Biochemist: Which surface does the binder cover? The target is an S4 domain protein from Veillonellaceae, and the binder is a nanobody.

Target: MKDIVIKTEKIQLDQFLKWADIVESGGQAGFLIADKKVIVNGEICTVKRKQLVTGDVIIIKDNGKYRLVGAK

Starting nanobody: QVQLVESGGGLVQAGGSLRLSCTASGYDFSRLNMAWYRQAPGKERELVAAIYTSGGTFYADSVKGRFTISRDNTKNTVSLQMDSLKPEDTAVYYCNALVEYPETGYLELFWGQGTQVTVSS

Structure prediction before any mutation:
């Protein structure tokens, strides 16, 4: 599991995927999310602008497991 | 609701070319992000190329420089030009459309029936 530091309290799912270098663009993020490859806190998420907070666990099928952590 | 009809698959020798085409109906095509996925036997399906409503594109690393995606909004079609084909490109290729539901932000991916591409050595 990789810890990904975010500088804000919240980040949208599509923005997180770019921030973590899982995708190159918001468009690519859309396809990944729509293909049900993204699991947020144990549930498949198909909402592109899902708000994520520190402590959230993100699983990307065939890629990895990530946890959002604060800078402080 | 979104209906997708693919064409252009077939058997081709390595190094050859094929052009896949897909016609979309049942939704405003100008609002669809379009893509091609492929699935080889025994493997997970993978995103091959996408073209967005903005005109921006994405290509998987394995096809960059060999495949070209394009769209024609007047004919409601998306095409995939596949050049320099390799045996590892053998798969069922699916046309895909992505719909965003603006009220909820939900994303839905629609699939065509698929067209077989076989690249012989």
């Amino acid at each position: 599991m990789k810890d990904i530091v975010i500088k804000t309290e919240k980040i949208q799912l599509d923005q997180f995927l770019k921030w973590a270098d899982i995708v190159e663009s918001g468009g690519q993020a859309g396809f990944l999310i729509a293909d049900k490859k993204v699991i947020v806190n144990g549930e498949i998420c198909t909402v592109k602008r899902k708000q994520l907070v520190t402590g959230d666990v993100i699983i990307i099928k065939d890629n990895g497991k990530y946890r959002l952590v604060g800078a402080k | 609701q979104v209906q997708l009809v693919e064409s252009g698959g077939g058997l081709v020798q390595a190094g050859g070319s094929l052009r896949l085409s897909c016609t979309a109906s049942g939704y405003d095509f100008s609002r669809l992000n379009m893509a091609w996925y492929r699935q080889a036997p025994g493997k997970e399906r993978e995103l091959v190329a996408a073209i967005y409503t903005s005109g921006g594109t994405f290509y998987a690393d394995s096809v960059k420089g060999r495949f070209t995606i394009s769209r024609d909004n007047t004919k409601n079609t998306v095409s995939l030009q596949m050049d320099s084909l390799k045996p590892e490109d053998t798969a069922v290729y699916y046309c895909n459309a992505l719909v965003e539901y603006p009220e909820t932000g939900y994303l839905e991916l629609f699939w065509g029936q698929g067209t077989q591409v076989t690249v012989s050595s």

Structural biologist: It covers a helical stretch of the target from Gly27 to Asp35, with loop residues nearby, including Glu24 and Thr46 to Arg49. Numbering runs sequentially along each chain, without an antibody scheme. All structures and effects on binding here come from computation, and none is measured.

Biochemist: The first candidate is A35M, in CDR1, where alanine rests against the target's Phe31. How does it fare?

Structural biologist: It scores far below the starting design, and the nanobody can no longer be placed reliably on the target. Methionine probably needs more room than is available beside the ring.

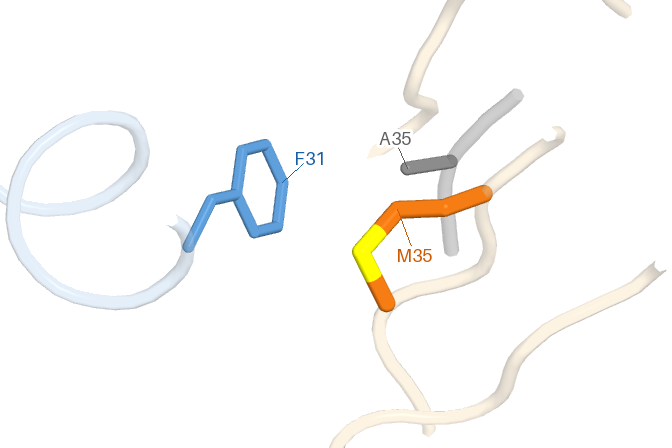
A35M beside the target's Phe31, with the old side chain gray, the new one orange and target residues blue. These views use one predicted model apiece and draw its polar contacts as dashes; some don't hold up in repeat predictions, and the text doesn't count them.

Biochemist: What about M34W? That CDR1 methionine only grazes the target's Phe31.

Structural biologist: The mutation is expected to reduce affinity, and the binding arrangement becomes uncertain. This position usually faces into a nanobody's core, so a bulky tryptophan may disturb the fold that supports the loop.

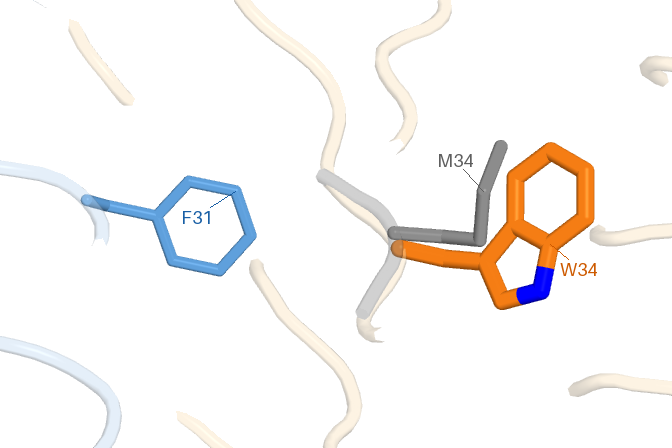
M34W, shown with the target's Phe31.

Biochemist: In CDR3, Gly105 makes a backbone-to-backbone hydrogen bond with the target's Lys48. What does G105D do?

Structural biologist: It is predicted to be tolerated, with no real gain, so the starting design remains the incumbent. Aspartate keeps the backbone bond, lies against the target's Arg49 and forms a salt bridge with it. An exposed ion pair may only repay the cost of stripping water from its charges.

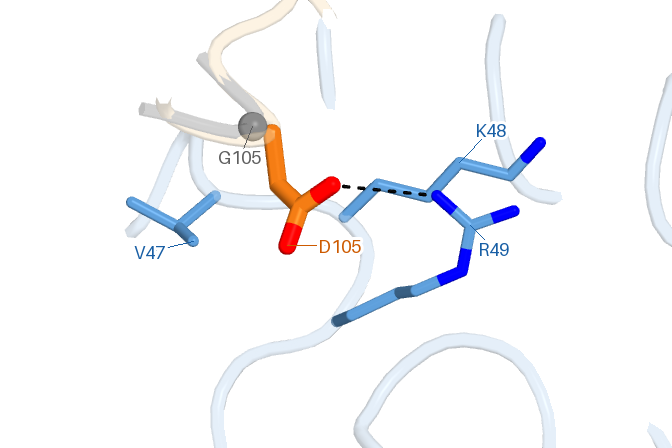
G105D near the target's Val47, Lys48 and Arg49.

Biochemist: Leu107 in CDR3 nestles against the target's Gly30, Ile33, Ala34 and Lys48, and its backbone hydrogen-bonds to that of Thr46. How does L107I compare?

Structural biologist: It scores below the incumbent, with no dependable model of the complex. Isoleucine is just as hydrophobic but branches closer to the backbone, which suggests that shape matters here.

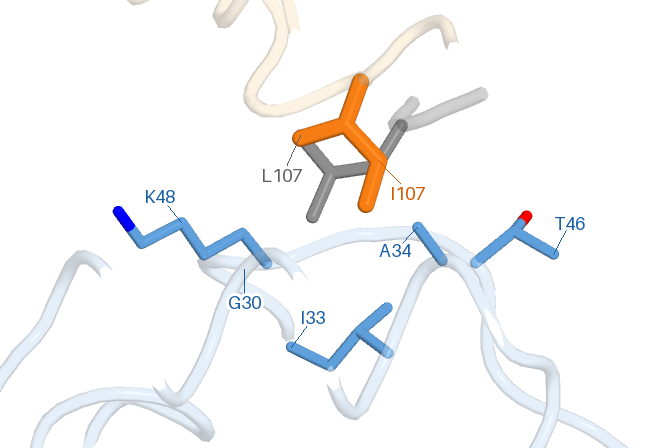
L107I among the target's Gly30, Ile33, Ala34, Thr46 and Lys48.

Biochemist: Next door, the nanobody's Tyr106 leans on the target's Val47. What happens with Y106Q?

Structural biologist: This is expected to enhance affinity, and the candidate becomes the incumbent. Glutamine trades the Val47 contact for packing and a hydrogen bond with the target's Thr46. A flexible polar side chain seems to suit this loop better than an aromatic ring.

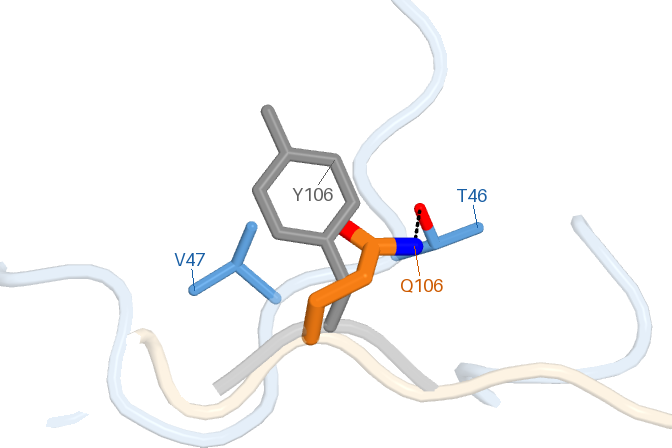
Y106Q with the target's Thr46 and Val47.

Biochemist: Tyr52 in CDR2 lies against the target's Gly27 and Phe31 and hydrogen-bonds to the backbone of Gln28. What is the effect of Y52F?

Structural biologist: The candidate scores about level with the incumbent and is not adopted. Phenylalanine keeps the packing on Gly27 and Phe31 but loses the hydrogen bond, so the hydroxyl appears to contribute little overall.

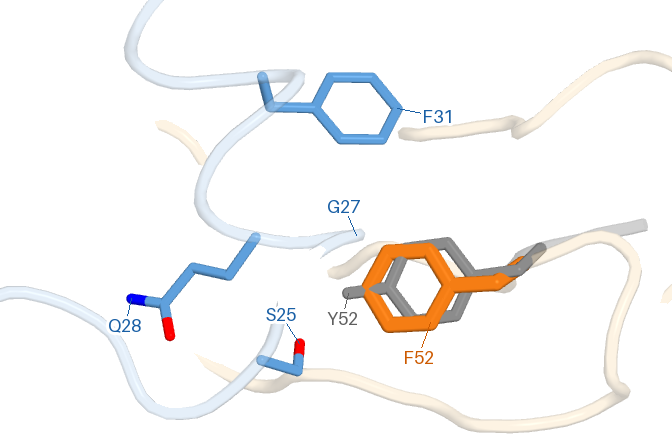
Y52F near the target's Ser25, Gly27, Gln28 and Phe31.

Biochemist: Y52G/F58Y changes that same tyrosine along with Phe58, a CDR2 residue that sits on the target's Gln28. How does the pair do?

Structural biologist: It is predicted to be damaging. Gly52 has no consistent contact with the target, while Tyr58 touches both Gln28 and Glu24. Losing the ring over Gly27 and Phe31 is a plausible cause, though the mutations' effects cannot be separated.

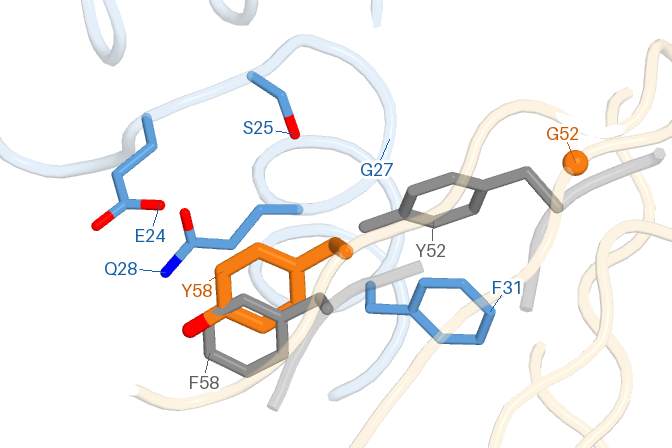
Y52G/F58Y with the target's Glu24, Ser25, Gly27, Gln28 and Phe31.

Biochemist: And F58Y/L109I? Besides the nanobody's Phe58 on Gln28, this changes Leu109 in CDR3, which covers the target's Phe31, Ala34 and Asp35.

Structural biologist: Affinity is expected to fall. Tyr58 still meets Gln28, and Ile109 keeps Phe31 and Ala34 but no longer reaches Asp35. That loss may matter, but F58Y appears in both of these lower-scoring pairs and could share the blame.

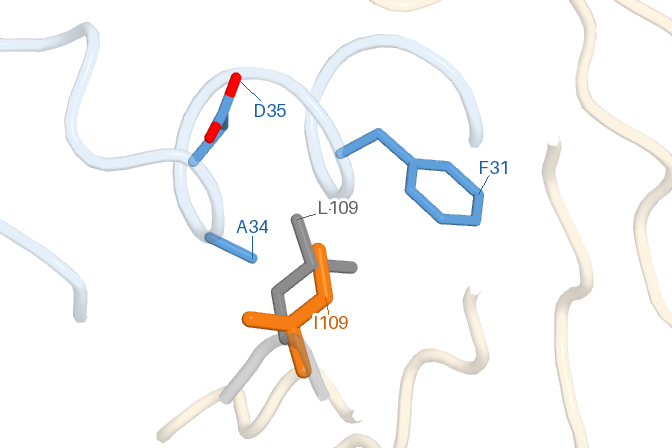
L109I against the target's Phe31, Ala34 and Asp35.

Biochemist: Back at the nanobody's Gly105, with its backbone bond to the target's Lys48, what comes of G105S?

Structural biologist: It scores above the incumbent and replaces it, so Ser105 joins Gln106. Serine preserves the backbone bond and adds packing against the target's Arg49. Aspartate reaches Arg49 too, without a gain, so perhaps a small neutral residue makes the contact at a lower desolvation cost. The comparison is imperfect, because the aspartate candidate still has Tyr106.

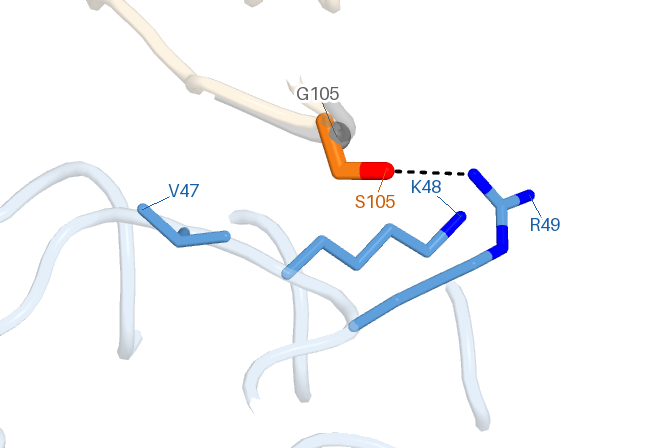
G105S beside the target's Val47, Lys48 and Arg49.

Biochemist: T104L/L107P alters CDR3 at Thr104, which brushes the target's Val47, and at Leu107, which sits between the helix and Lys48. What is the prediction?

Structural biologist: The pair is predicted to be severely damaging, and no convincing bound arrangement emerges. Proline restricts the backbone and lacks an amide hydrogen, so it could upset the pairing with the target's Thr46 as well as the packing. A contribution from T104L cannot be excluded.

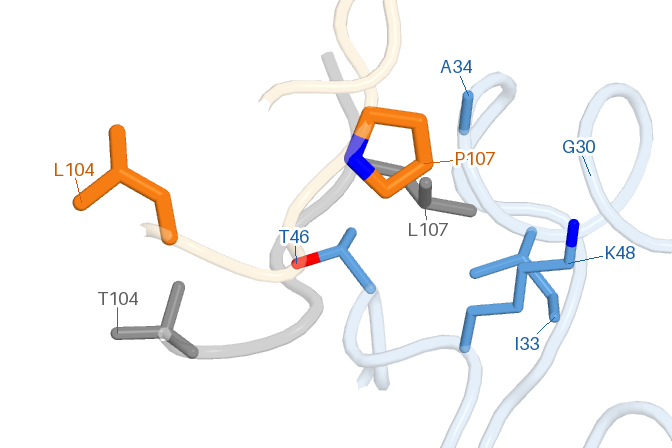
T104L/L107P with the target's Gly30, Ile33, Ala34, Thr46 and Lys48.

Biochemist: How about A35L, at the nanobody alanine that touches the target's Phe31?

Structural biologist: That candidate scores below the incumbent. Leucine still touches Phe31, but the nanobody's Asn33 and Leu109 lose contact with that ring, and its Leu98 comes away from the target's Gly30. The extra bulk seems to prop the surfaces apart, which would also fit the methionine result.

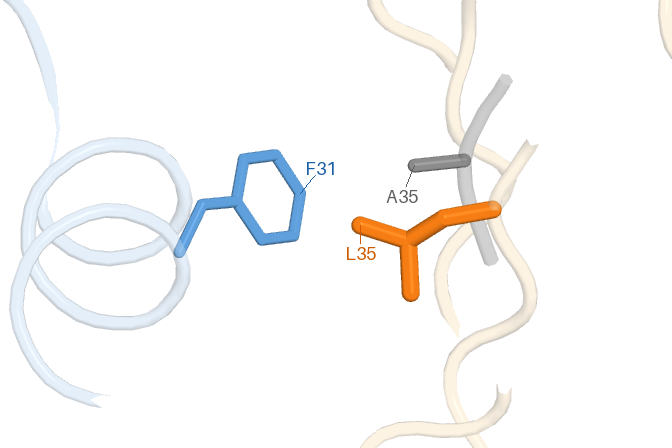
A35L next to the target's Phe31.

Biochemist: N33D/Y52F combines a change at CDR1's Asn33, which contacts the target's Phe31, with one at Tyr52, on Gly27, Gln28 and Phe31. Where does it land?

Structural biologist: It is predicted to be advantageous, and both mutations pass into the new incumbent. Asp33 stays against Phe31, while Phe52 keeps Gly27 and Phe31 and gives up the hydrogen bond to Gln28. The contacts do not explain the gain. Y52F alone is neutral in an earlier background, which hints at N33D, but the aspartate is never assessed by itself.

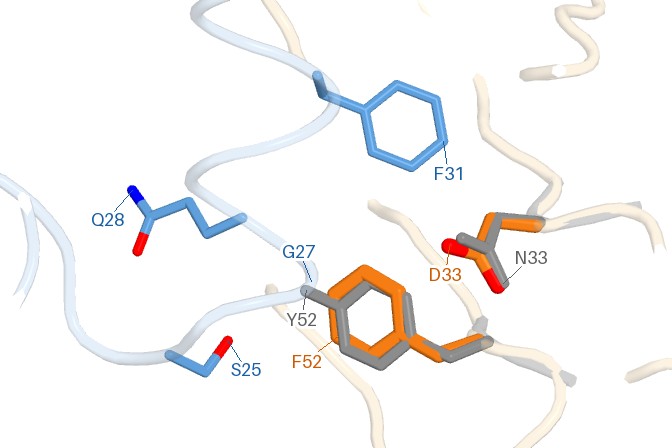
N33D/Y52F near the target's Ser25, Gly27, Gln28 and Phe31.

Biochemist: What does L107W do to the nanobody leucine lodged among the target's Gly30, Ile33, Ala34 and Lys48?

Structural biologist: It is expected to reduce affinity sharply, and the model fails to settle on a binding position. The indole ring is probably too large for the space that leucine fills.

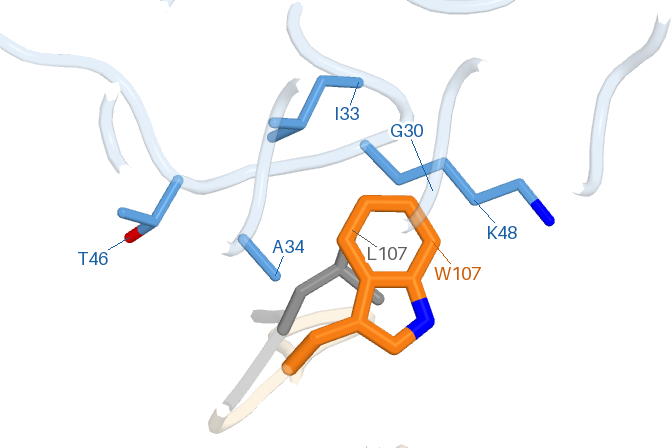
L107W amid the target's Gly30, Ile33, Ala34, Thr46 and Lys48.

Biochemist: Consider D33Q/L98I. The nanobody's Asp33 touches the target's Phe31, and Leu98 in CDR3 touches both Gly30 and Phe31.

Structural biologist: This scores far below the incumbent. Both new residues still contact Phe31, but Ile98 exchanges Gly30 for the target's Ala34. The nanobody's Tyr37 gains contact with Phe31 while Leu109 loses it, and its Phe58 and Lys64 both let go of the target's Glu24. Such scattered changes suggest that the whole nanobody shifts, and either mutation could be responsible.

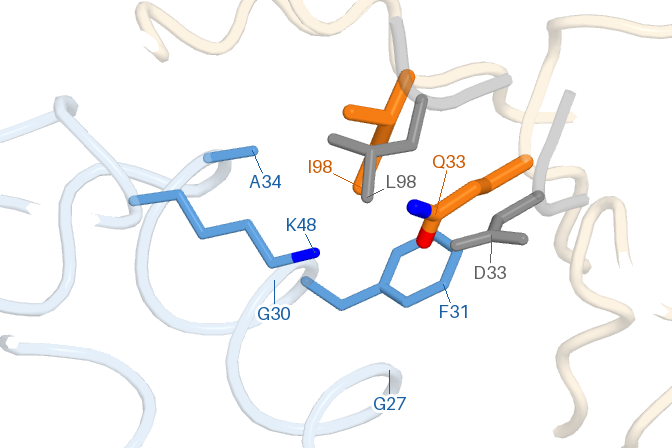
D33Q/L98I with the target's Gly27, Gly30, Phe31, Ala34 and Lys48.

Biochemist: In the incumbent, CDR3's Glu100 forms salt bridges with the target's Lys48 and Arg49, and Leu107 still lies between the helix and Lys48. What about E100D/L107G?

Structural biologist: The prediction is that it is damaging. The shorter Asp100 pairs only with Lys48, and Gly107 merely skims the target's Ala34 and Thr46. The nanobody's Gln106 moves its packing from Thr46 to Val47, and its Tyr37 picks up Phe31. Both the vacated space and the lost salt bridge may contribute.

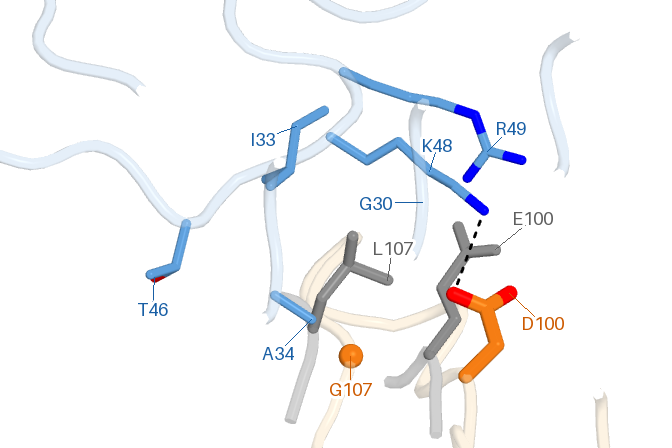
E100D/L107G near the target's Gly30, Ile33, Ala34, Thr46, Lys48 and Arg49.

Biochemist: And L107N, at that same leucine, with its helix contacts and backbone bond to the target's Thr46?

Structural biologist: A large drop in affinity is expected. Asparagine makes only glancing contact with the target's Gly30, Ala34, Thr46 and Lys48. The nanobody's Gln106 stops packing against Thr46, although its Tyr37 gains Phe31. Asparagine branches like leucine, but its polar amide is probably a poor match for this largely nonpolar patch.

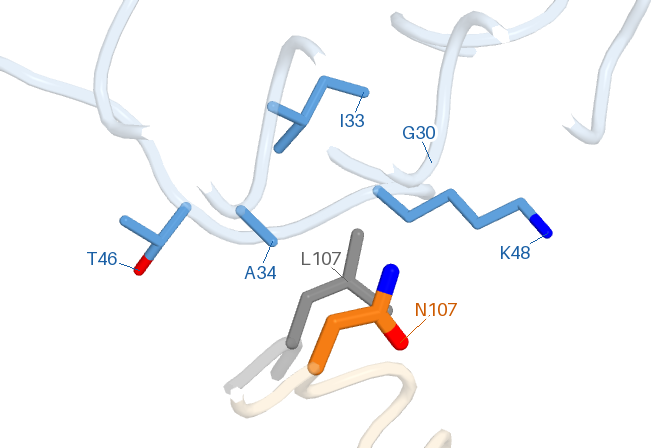
L107N among the target's Gly30, Ile33, Ala34, Thr46 and Lys48.

Biochemist: How does M34L fare, at the CDR1 methionine that hardly reaches the target's Phe31?

Structural biologist: It is predicted to be tolerated but brings no clear benefit, so the incumbent stays. Leucine is just as marginal a contact, and the nanobody's Ser105 gains a hydrogen bond to the target's Arg49. Unlike tryptophan, leucine is close to methionine in size and presumably fits the same space.

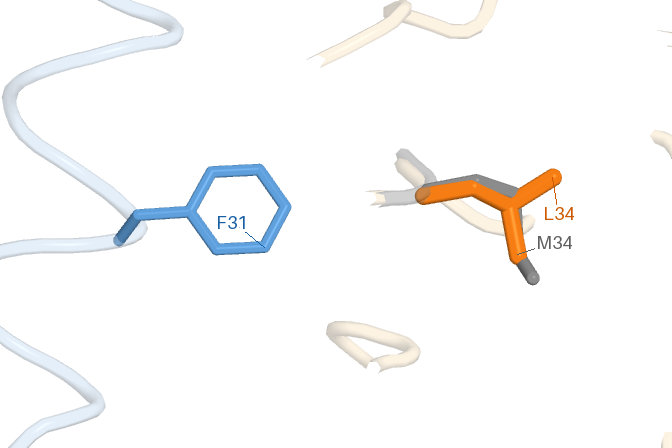
M34L, shown with the target's Phe31.

Biochemist: Which design comes out best overall?

Structural biologist: The one carrying N33D/Y52F/G105S/Y106Q. It scores far above the starting design, and its interface is modelled with confidence, though whether it really binds is unknown.

Final nanobody: QVQLVESGGGLVQAGGSLRLSCTASGYDFSRLDMAWYRQAPGKERELVAAIFTSGGTFYADSVKGRFTISRDNTKNTVSLQMDSLKPEDTAVYYCNALVEYPETSQLELFWGQGTQVTVSS

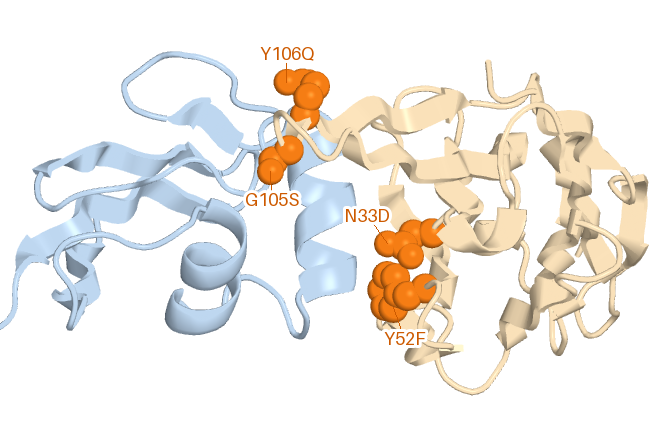
The whole final complex, with the target pale blue, the nanobody pale orange and the side chains that differ from the start as orange spheres.

Biochemist: So what does this target want from a binder?

Structural biologist: The predictions favor a close fit around the target's Phe31, supplied by the nanobody's Asp33, Ala35, Ala50, Phe52, Leu98 and Leu109. Position 35 does best small, and position 52 appears to need a ring, with Asp33 and Phe52 favored as a pair. Leucine at 107 scores above every replacement tried, filling the space between the target's helix and Lys48.

Along the target's Thr46 to Arg49 loop, they favor backbone hydrogen bonds from positions 105 and 107, with a small neutral serine at 105 and a polar glutamine at 106. The best model also pairs the nanobody's Glu100 with Lys48 and Arg49, and its framework residues Glu44, Arg45 and Lys64 with Lys37, Asp35 and Glu24, respectively, though none of these salt bridges is tested alone.

The predictions argue against bulk at nanobody position 35, tryptophan at 34, and a larger, polar or differently branched residue at 107. Isoleucine at 98 or 109 is suspect, though seen only alongside other mutations. An added salt bridge or hydrogen bond does not by itself ensure better predicted affinity, so they favor preserving the fit around the target's helix first.